Biochemist: An isoleucine sits in a loop near the end of our target, a MoaD/ThiS family protein from Gammaproteobacteria. It is part of the site facing an 87-residue minibinder.

The target sequence is: MTRPEYSSDMTTQVIFSSELQRVTGVRETNVEAEDYRSLVSEITDRYKELMATDIMDMSVAINGEIITEPMLEKISPGSEVHFLYRIEGG

The starting binder is: MSSRERRGRRRRLRRVLARLGVIVGKAREHGEPEATIARVVELAGRVFARAGAHRQEQLLRVLQDFRDRPPTPASMKALIQMLRQLQ

Modelled complex:
Amino acid sequence: MTRPEYSSDMTTQVIFSSELQRVTGVRETNVEAEDYRSLVSEITDRYKELMATDIMDMSVAINGEIITEPMLEKISPGSEVHFLYRIEGG
Amino acid sequence: MSSRERRGRRRRLRRVLARLGVIVGKAREHGEPEATIARVVELAGRVFARAGAHRQEQLLRVLQDFRDRPPTPASMKALIQMLRQLQ
């Protein structure tokens, strides 16, 4: 019996900002990480030219909510994570 | 306002309208509520009207991030929050 391949429902979808996409060469990827720190590690392991600081300099939204302090954030399986341009104060 | 400043503002407006048009069109195709789409258009318009050149360039970069991605409910919610940050 063949093992079923996990669908996007079982992993978290990550959609890169334009800045990150220029480095990764892809608009999106899927991860198994269940928190932000693990997500950053999984992505930097996969895309060796990305640095963790490149990722952490972006704004991040999880399931539509922009997260101010992402380092402690948990990510439920099947989540949608968006990396976005960081708006700087004046 | 100088002629150069007016030309810059017109150029930025055209680019905002172009990116917003793509976002709106895709959102409708994906079945996003018209109220959500109207809110995005309203906020983007307010930001543009009130902002100077620097803030208008930030608006363009925000709209760039959303132009090419599928407009899921999560992405539309995030866009509204980004636009509110620019107000």

Structural biologist: That residue is target Ile87. Every structure and binding outcome I describe is a computed prediction, with no assay behind it. Each mutation is made in the best design so far, the baseline, and compared with it.

Biochemist: Binder Asp65, in helix 3, hydrogen bonds to target Ser18 and the backbones of Ser18 and Tyr85, near the like-charged Glu19. If I can only afford improvements, does Asp65Glu qualify?

Structural biologist: It doesn't; predicted binding is flat, so Asp65 stays. Glutamate keeps the Ser18 backbone bond and rests against target Ser17, still near Glu19. The new packing may offset the lost bonds.

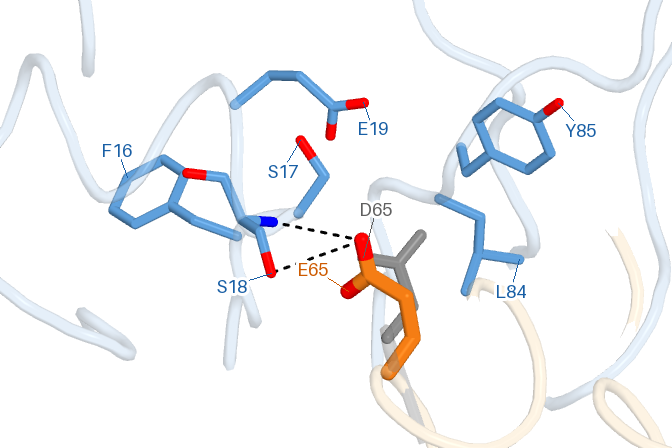
Asp65Glu, with the old side chain gray, the new one orange, and target residues including Ser17, Ser18, Glu19 and Tyr85 blue. In every panel, a dashed line is a polar contact in that particular model; some don't hold up in repeat predictions, and the text doesn't count them.

Biochemist: Binder Gln81, in helix 4, lies against target Ile66 and hydrogen bonds to the backbones of Gly64 and Ile66. What would you expect from Gln81Tyr?

Structural biologist: Expect much weaker binding. Tyrosine still touches Ile66, but the backbone bonds vanish, as does binder Met82's contact with Ile66. An amide can both donate and accept hydrogen bonds in a compact geometry that the ring probably cannot copy.

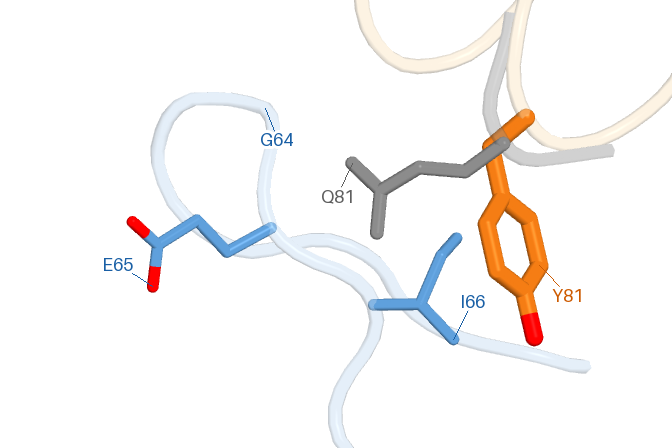
Gln81Tyr beside target Gly64, Glu65 and Ile66.

Biochemist: Back to binder Asp65, with its bonds to target Ser18 and Tyr85. Does Asp65Leu reduce affinity?

Structural biologist: Yes, predicted affinity falls sharply, and the binder has no reliable placement. Leucine is similar in size but its side chain cannot hydrogen bond. Since glutamate is tolerated, this spot probably needs an acceptor for the target's backbone.

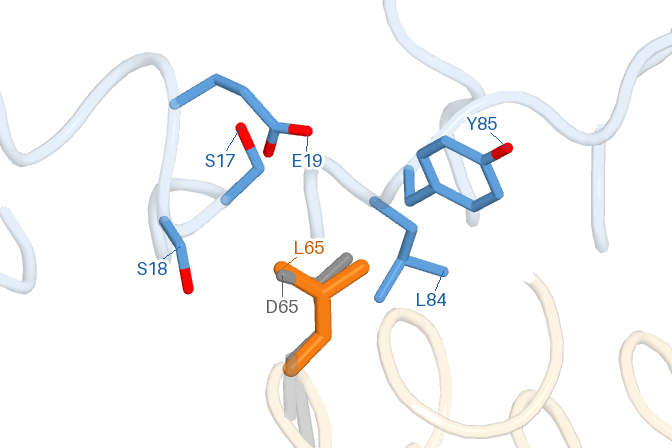
Asp65Leu laid onto the earlier design's pose, near target Ser18, Glu19 and Tyr85.

Biochemist: Binder His30, in helix 1, makes no lasting contact with the target. What happens with His30Ala?

Structural biologist: Predicted binding improves, and Ala30 joins the baseline. Alanine makes no lasting contact either, so the interface doesn't explain the gain. Its preference for helices might steady the binder's fold.

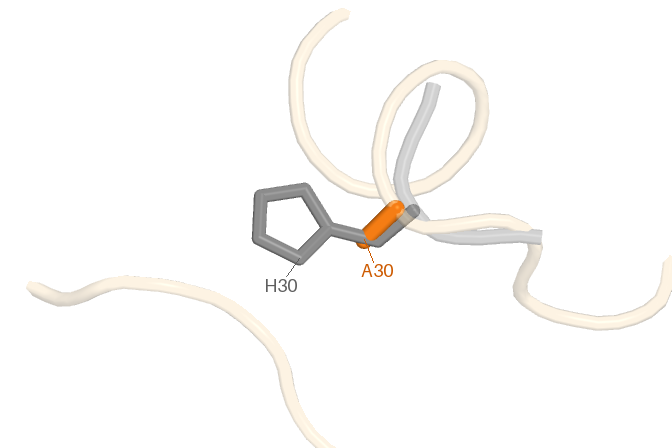
His30Ala, with no target residue near enough to draw.

Biochemist: Binder Phe66, in helix 3, rests on target Leu84. Does Phe66Tyr earn a place in my budget?

Structural biologist: It doesn't; computed binding drops steeply, and no dependable bound arrangement emerges. The only addition is a hydroxyl, which may be too polar or too bulky beside that hydrophobic strand residue.

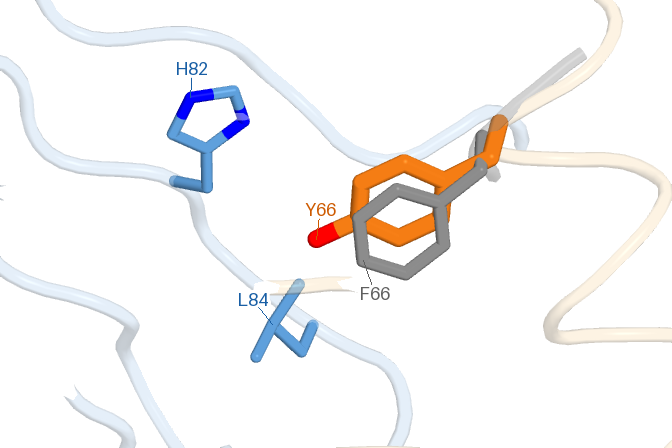
Phe66Tyr beside target His82 and Leu84.

Biochemist: Binder Arg69, in a loop, touches target Ile15 and hydrogen bonds to His82 and the backbones of Phe16 and Phe83. What should I expect from Arg69Lys?

Structural biologist: Expect stronger binding, probably, so Lys69 is carried forward. Lysine keeps the Ile15 contact and gives up those bonds. Elsewhere, binder Gln58 gains a hydrogen bond to target Tyr85, binder Gln64's backbone bonds to target Ser18, and binder Ser75 meets target His82. The slimmer side chain may let the surrounding interface settle better.

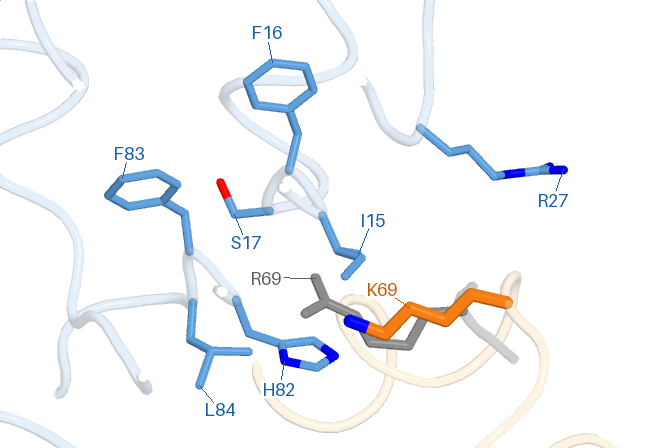
Arg69Lys among target Ile15, Phe16, Arg27, His82 and Phe83.

Biochemist: Binder Arg55, in helix 3, just grazes target Ile87. Does Arg55Met cost affinity?

Structural biologist: No, modelled affinity seems steady, and the baseline stands. Methionine has no persistent target contact. Binder Gln58 gains a bond to the backbone of target Glu88, while binder Ser75 leaves target His82. Position 55 looks peripheral.

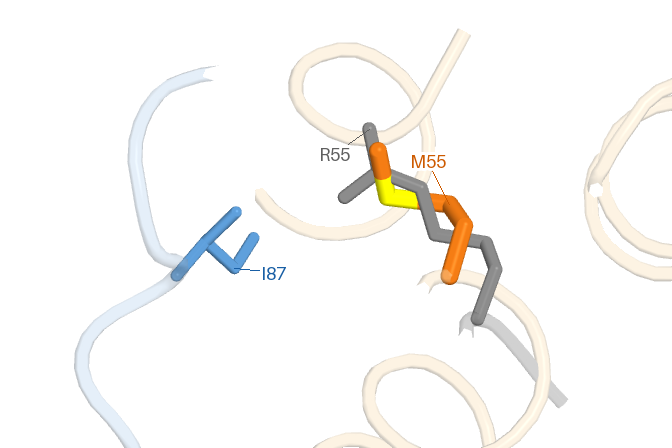
Arg55Met near target Ile87.

Biochemist: Binder Gln85, in helix 4, leans on target Ile87. What happens when the binder carries Gln85Met?

Structural biologist: Binding is predicted to improve, so this step adds Met85 to Ala30 and Lys69. The partner is still Ile87, but a flexible nonpolar side chain probably suits its hydrocarbon surface better than an amide does.

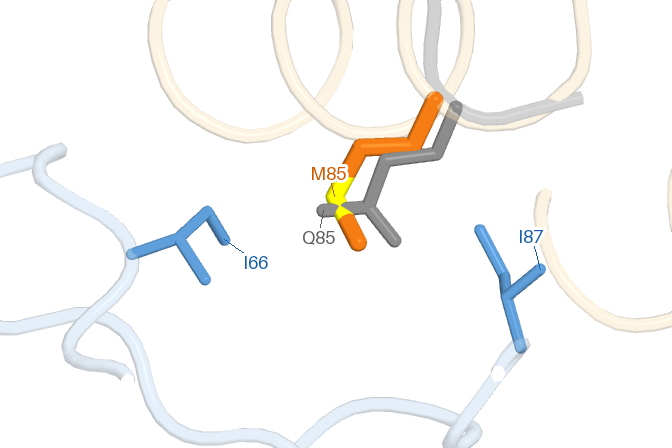
Gln85Met beside target Ile66 and Ile87.

Biochemist: Binder Met82, also in helix 4, nestles among target Ile66, Leu84 and Ile87. Does Met82Tyr qualify as an improvement?

Structural biologist: It doesn't; predicted binding goes far down. Tyrosine keeps those partners and adds packing and hydrogen bonds at target Ser59 and Tyr85, while binder Lys69 gains bonds to the backbones of target Phe16 and Phe83. But binder Gln58 loses its bond to target Tyr85, binder Gln64 its bond to target Ser18, and binder Asp65 its packing on target Leu84. The rigid ring may push helix 3 out of position, outweighing the new contacts.

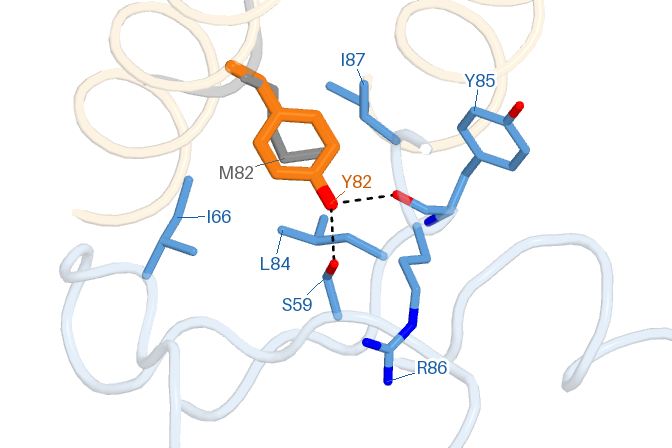
Met82Tyr among target Ser59, Ile66, Leu84, Tyr85 and Ile87.

Biochemist: Binder Ala78, in helix 4, sits against target Gly64. What would you expect of Ala78Thr?

Structural biologist: Expect weaker binding, so alanine stays. Threonine touches target Ala61 and Ile66 and bonds to the Gly64 backbone, but binder Ser75 loses contact with target His82. A beta-branched residue may crowd this close approach, and it is generally less comfortable in a helix.

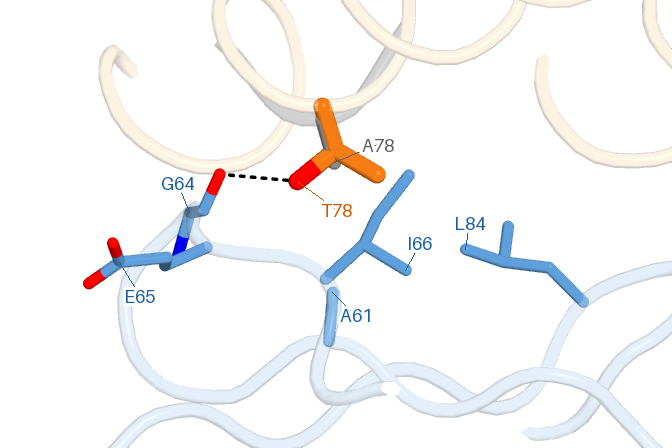
Ala78Thr near target Ala61, Gly64 and Ile66.

Biochemist: In the current baseline, binder Arg61 in helix 3 lies against target Tyr85. Does Arg61Lys lower affinity?

Structural biologist: No, computed affinity holds about steady, and Arg61 is retained. Lysine also lies against Tyr85, though binder Lys69 loses a contact with target Arg27. Either long side chain seems able to serve here.

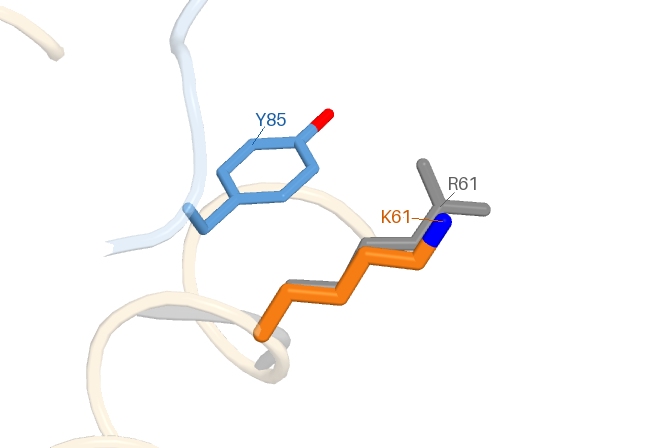
Arg61Lys beside target Tyr85.

Biochemist: Its neighbour in the binder, Val62, presses on target Ile87. How does binding respond to Val62Asp?

Structural biologist: It deteriorates badly in the prediction, leaving no trustworthy pose to inspect. A carboxylate against isoleucine would likely shed water without gaining a polar partner in return.

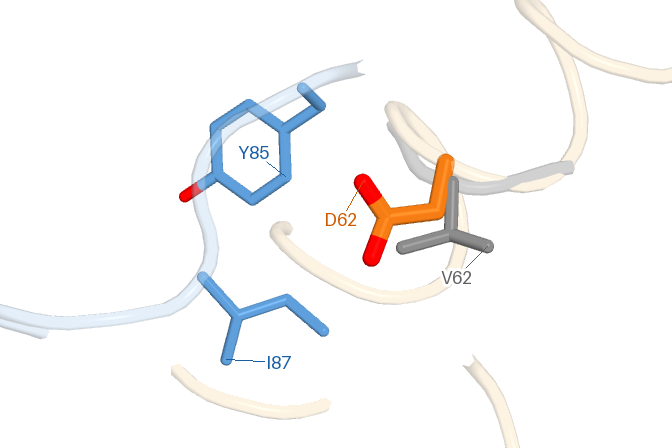
Val62Asp laid onto the earlier design's pose, near target Tyr85 and Ile87.

Biochemist: Return to binder Gln81, bonded to the target backbone at Gly64 and Ile66. Is Gln81Arg worth paying for?

Structural biologist: It isn't; predicted binding is far weaker, and the binder's placement becomes uncertain. Arginine's side chain is longer, charged and unable to accept hydrogen bonds. Together with the tyrosine result, that suggests this loop needs glutamine's particular size and bonding pattern.

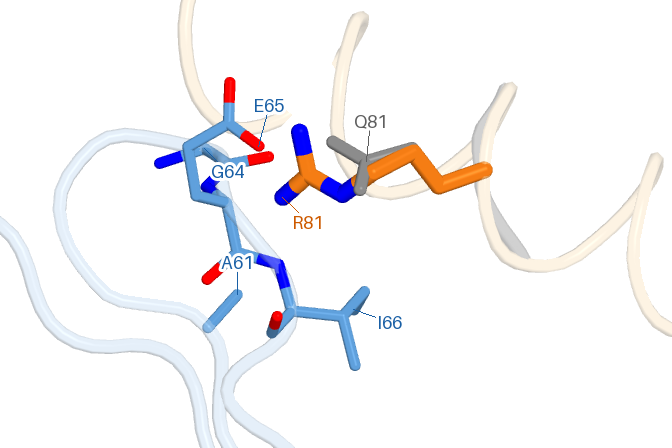
Gln81Arg laid onto the earlier design's pose, near target Gly64, Glu65 and Ile66.

Biochemist: Binder Lys26, in helix 1, has no regular partner on the target. What do you expect from Lys26Tyr?

Structural biologist: Expect roughly unchanged binding, so the mutation isn't kept. Tyrosine finds no regular partner either, which fits a position outside the interface.

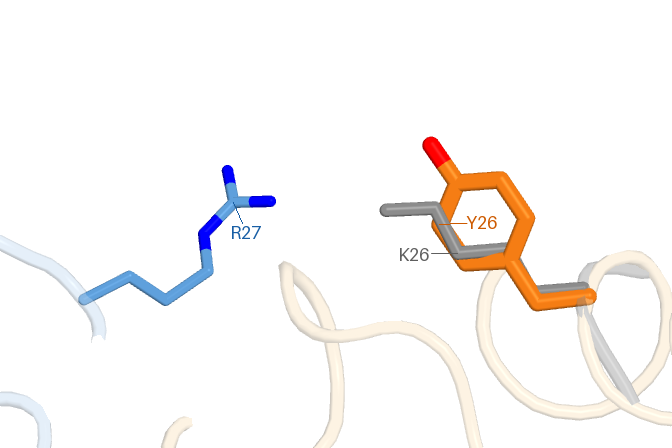
Lys26Tyr with target Arg27.

Biochemist: Consider binder Arg61 again, against target Tyr85. Does Arg61Ala reduce affinity?

Structural biologist: No, predicted affinity seems level, and the baseline is unchanged. Even alanine touches Tyr85, although binder Gln58 loses its hydrogen bond to that residue. With lysine also tolerated, neither length nor positive charge appears essential at position 61.

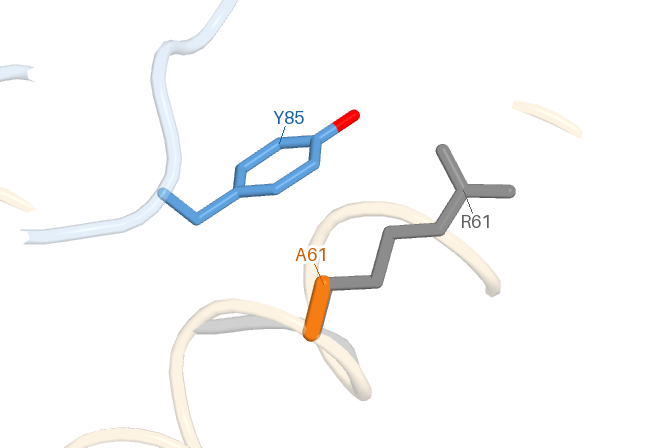
Arg61Ala beside target Tyr85.

Biochemist: Binder Gln64, in helix 3, hydrogen bonds through its own backbone to target Ser18. What happens with Gln64Ser?

Structural biologist: Modelled binding stays about level, so Gln64 remains. Serine keeps the backbone bond, while binder Asp65 loses its bond to the Ser18 side chain. A contact made through the main chain probably depends little on which side chain is attached.

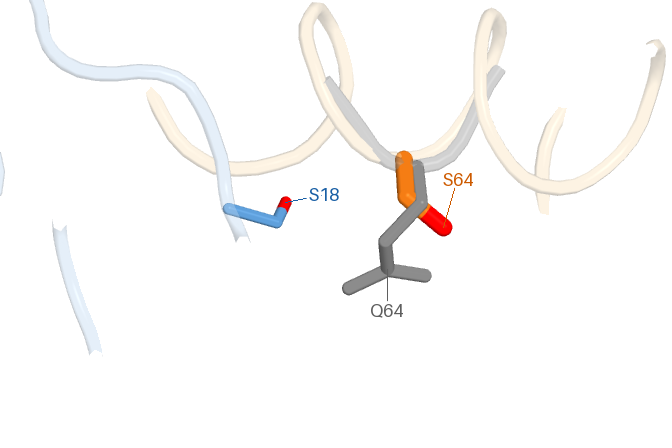
Gln64Ser beside target Ser18.

Biochemist: Which design comes out best overall?

Structural biologist: The one carrying His30Ala, Arg69Lys and Gln85Met. It is predicted to bind far better than the start, with a confidently modelled interface.

Its sequence is: MSSRERRGRRRRLRRVLARLGVIVGKAREAGEPEATIARVVELAGRVFARAGAHRQEQLLRVLQDFRDKPPTPASMKALIQMLRMLQ

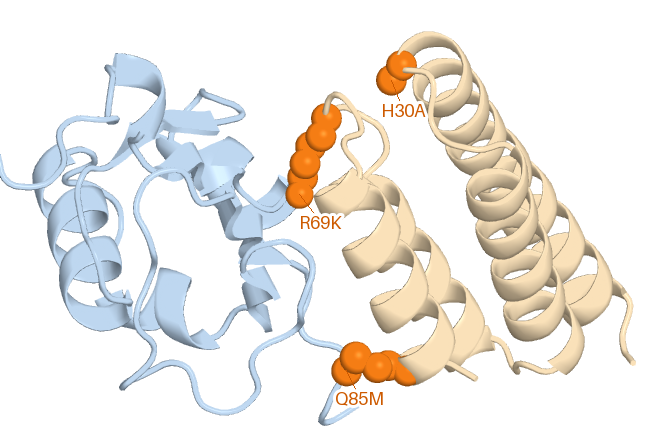
The whole final complex, with the target pale blue, the binder pale orange, and side chains that differ from the start as orange spheres.

Biochemist: So what does this target want from a binder?

Structural biologist: The predictions favor nonpolar side chains from helices 3 and 4 over target Ile66, Leu84 and Ile87. Binder Val62 and Met85 cover Ile87, Phe66 covers Leu84, and flexible Met82 reaches across the patch.

Around that patch, they favor polar groups matched to the target's backbone: glutamine at binder position 81 for Gly64 and Ile66, and aspartate or glutamate at 65 for Ser18. They also prefer lysine to arginine at binder position 69, a small alanine at 78 and, away from the interface, alanine to histidine at 30. Binder positions 26, 55, 61 and 64 tolerate the replacements tried.

What they disfavor in the binder is aspartate at 62, tyrosine at 66 or 82, leucine at 65, threonine at 78, and a bulkier substitute for the amide at 81. Extra contacts alone are a poor guide, because the predictions seem to reward side chains that fit without disturbing their neighbours.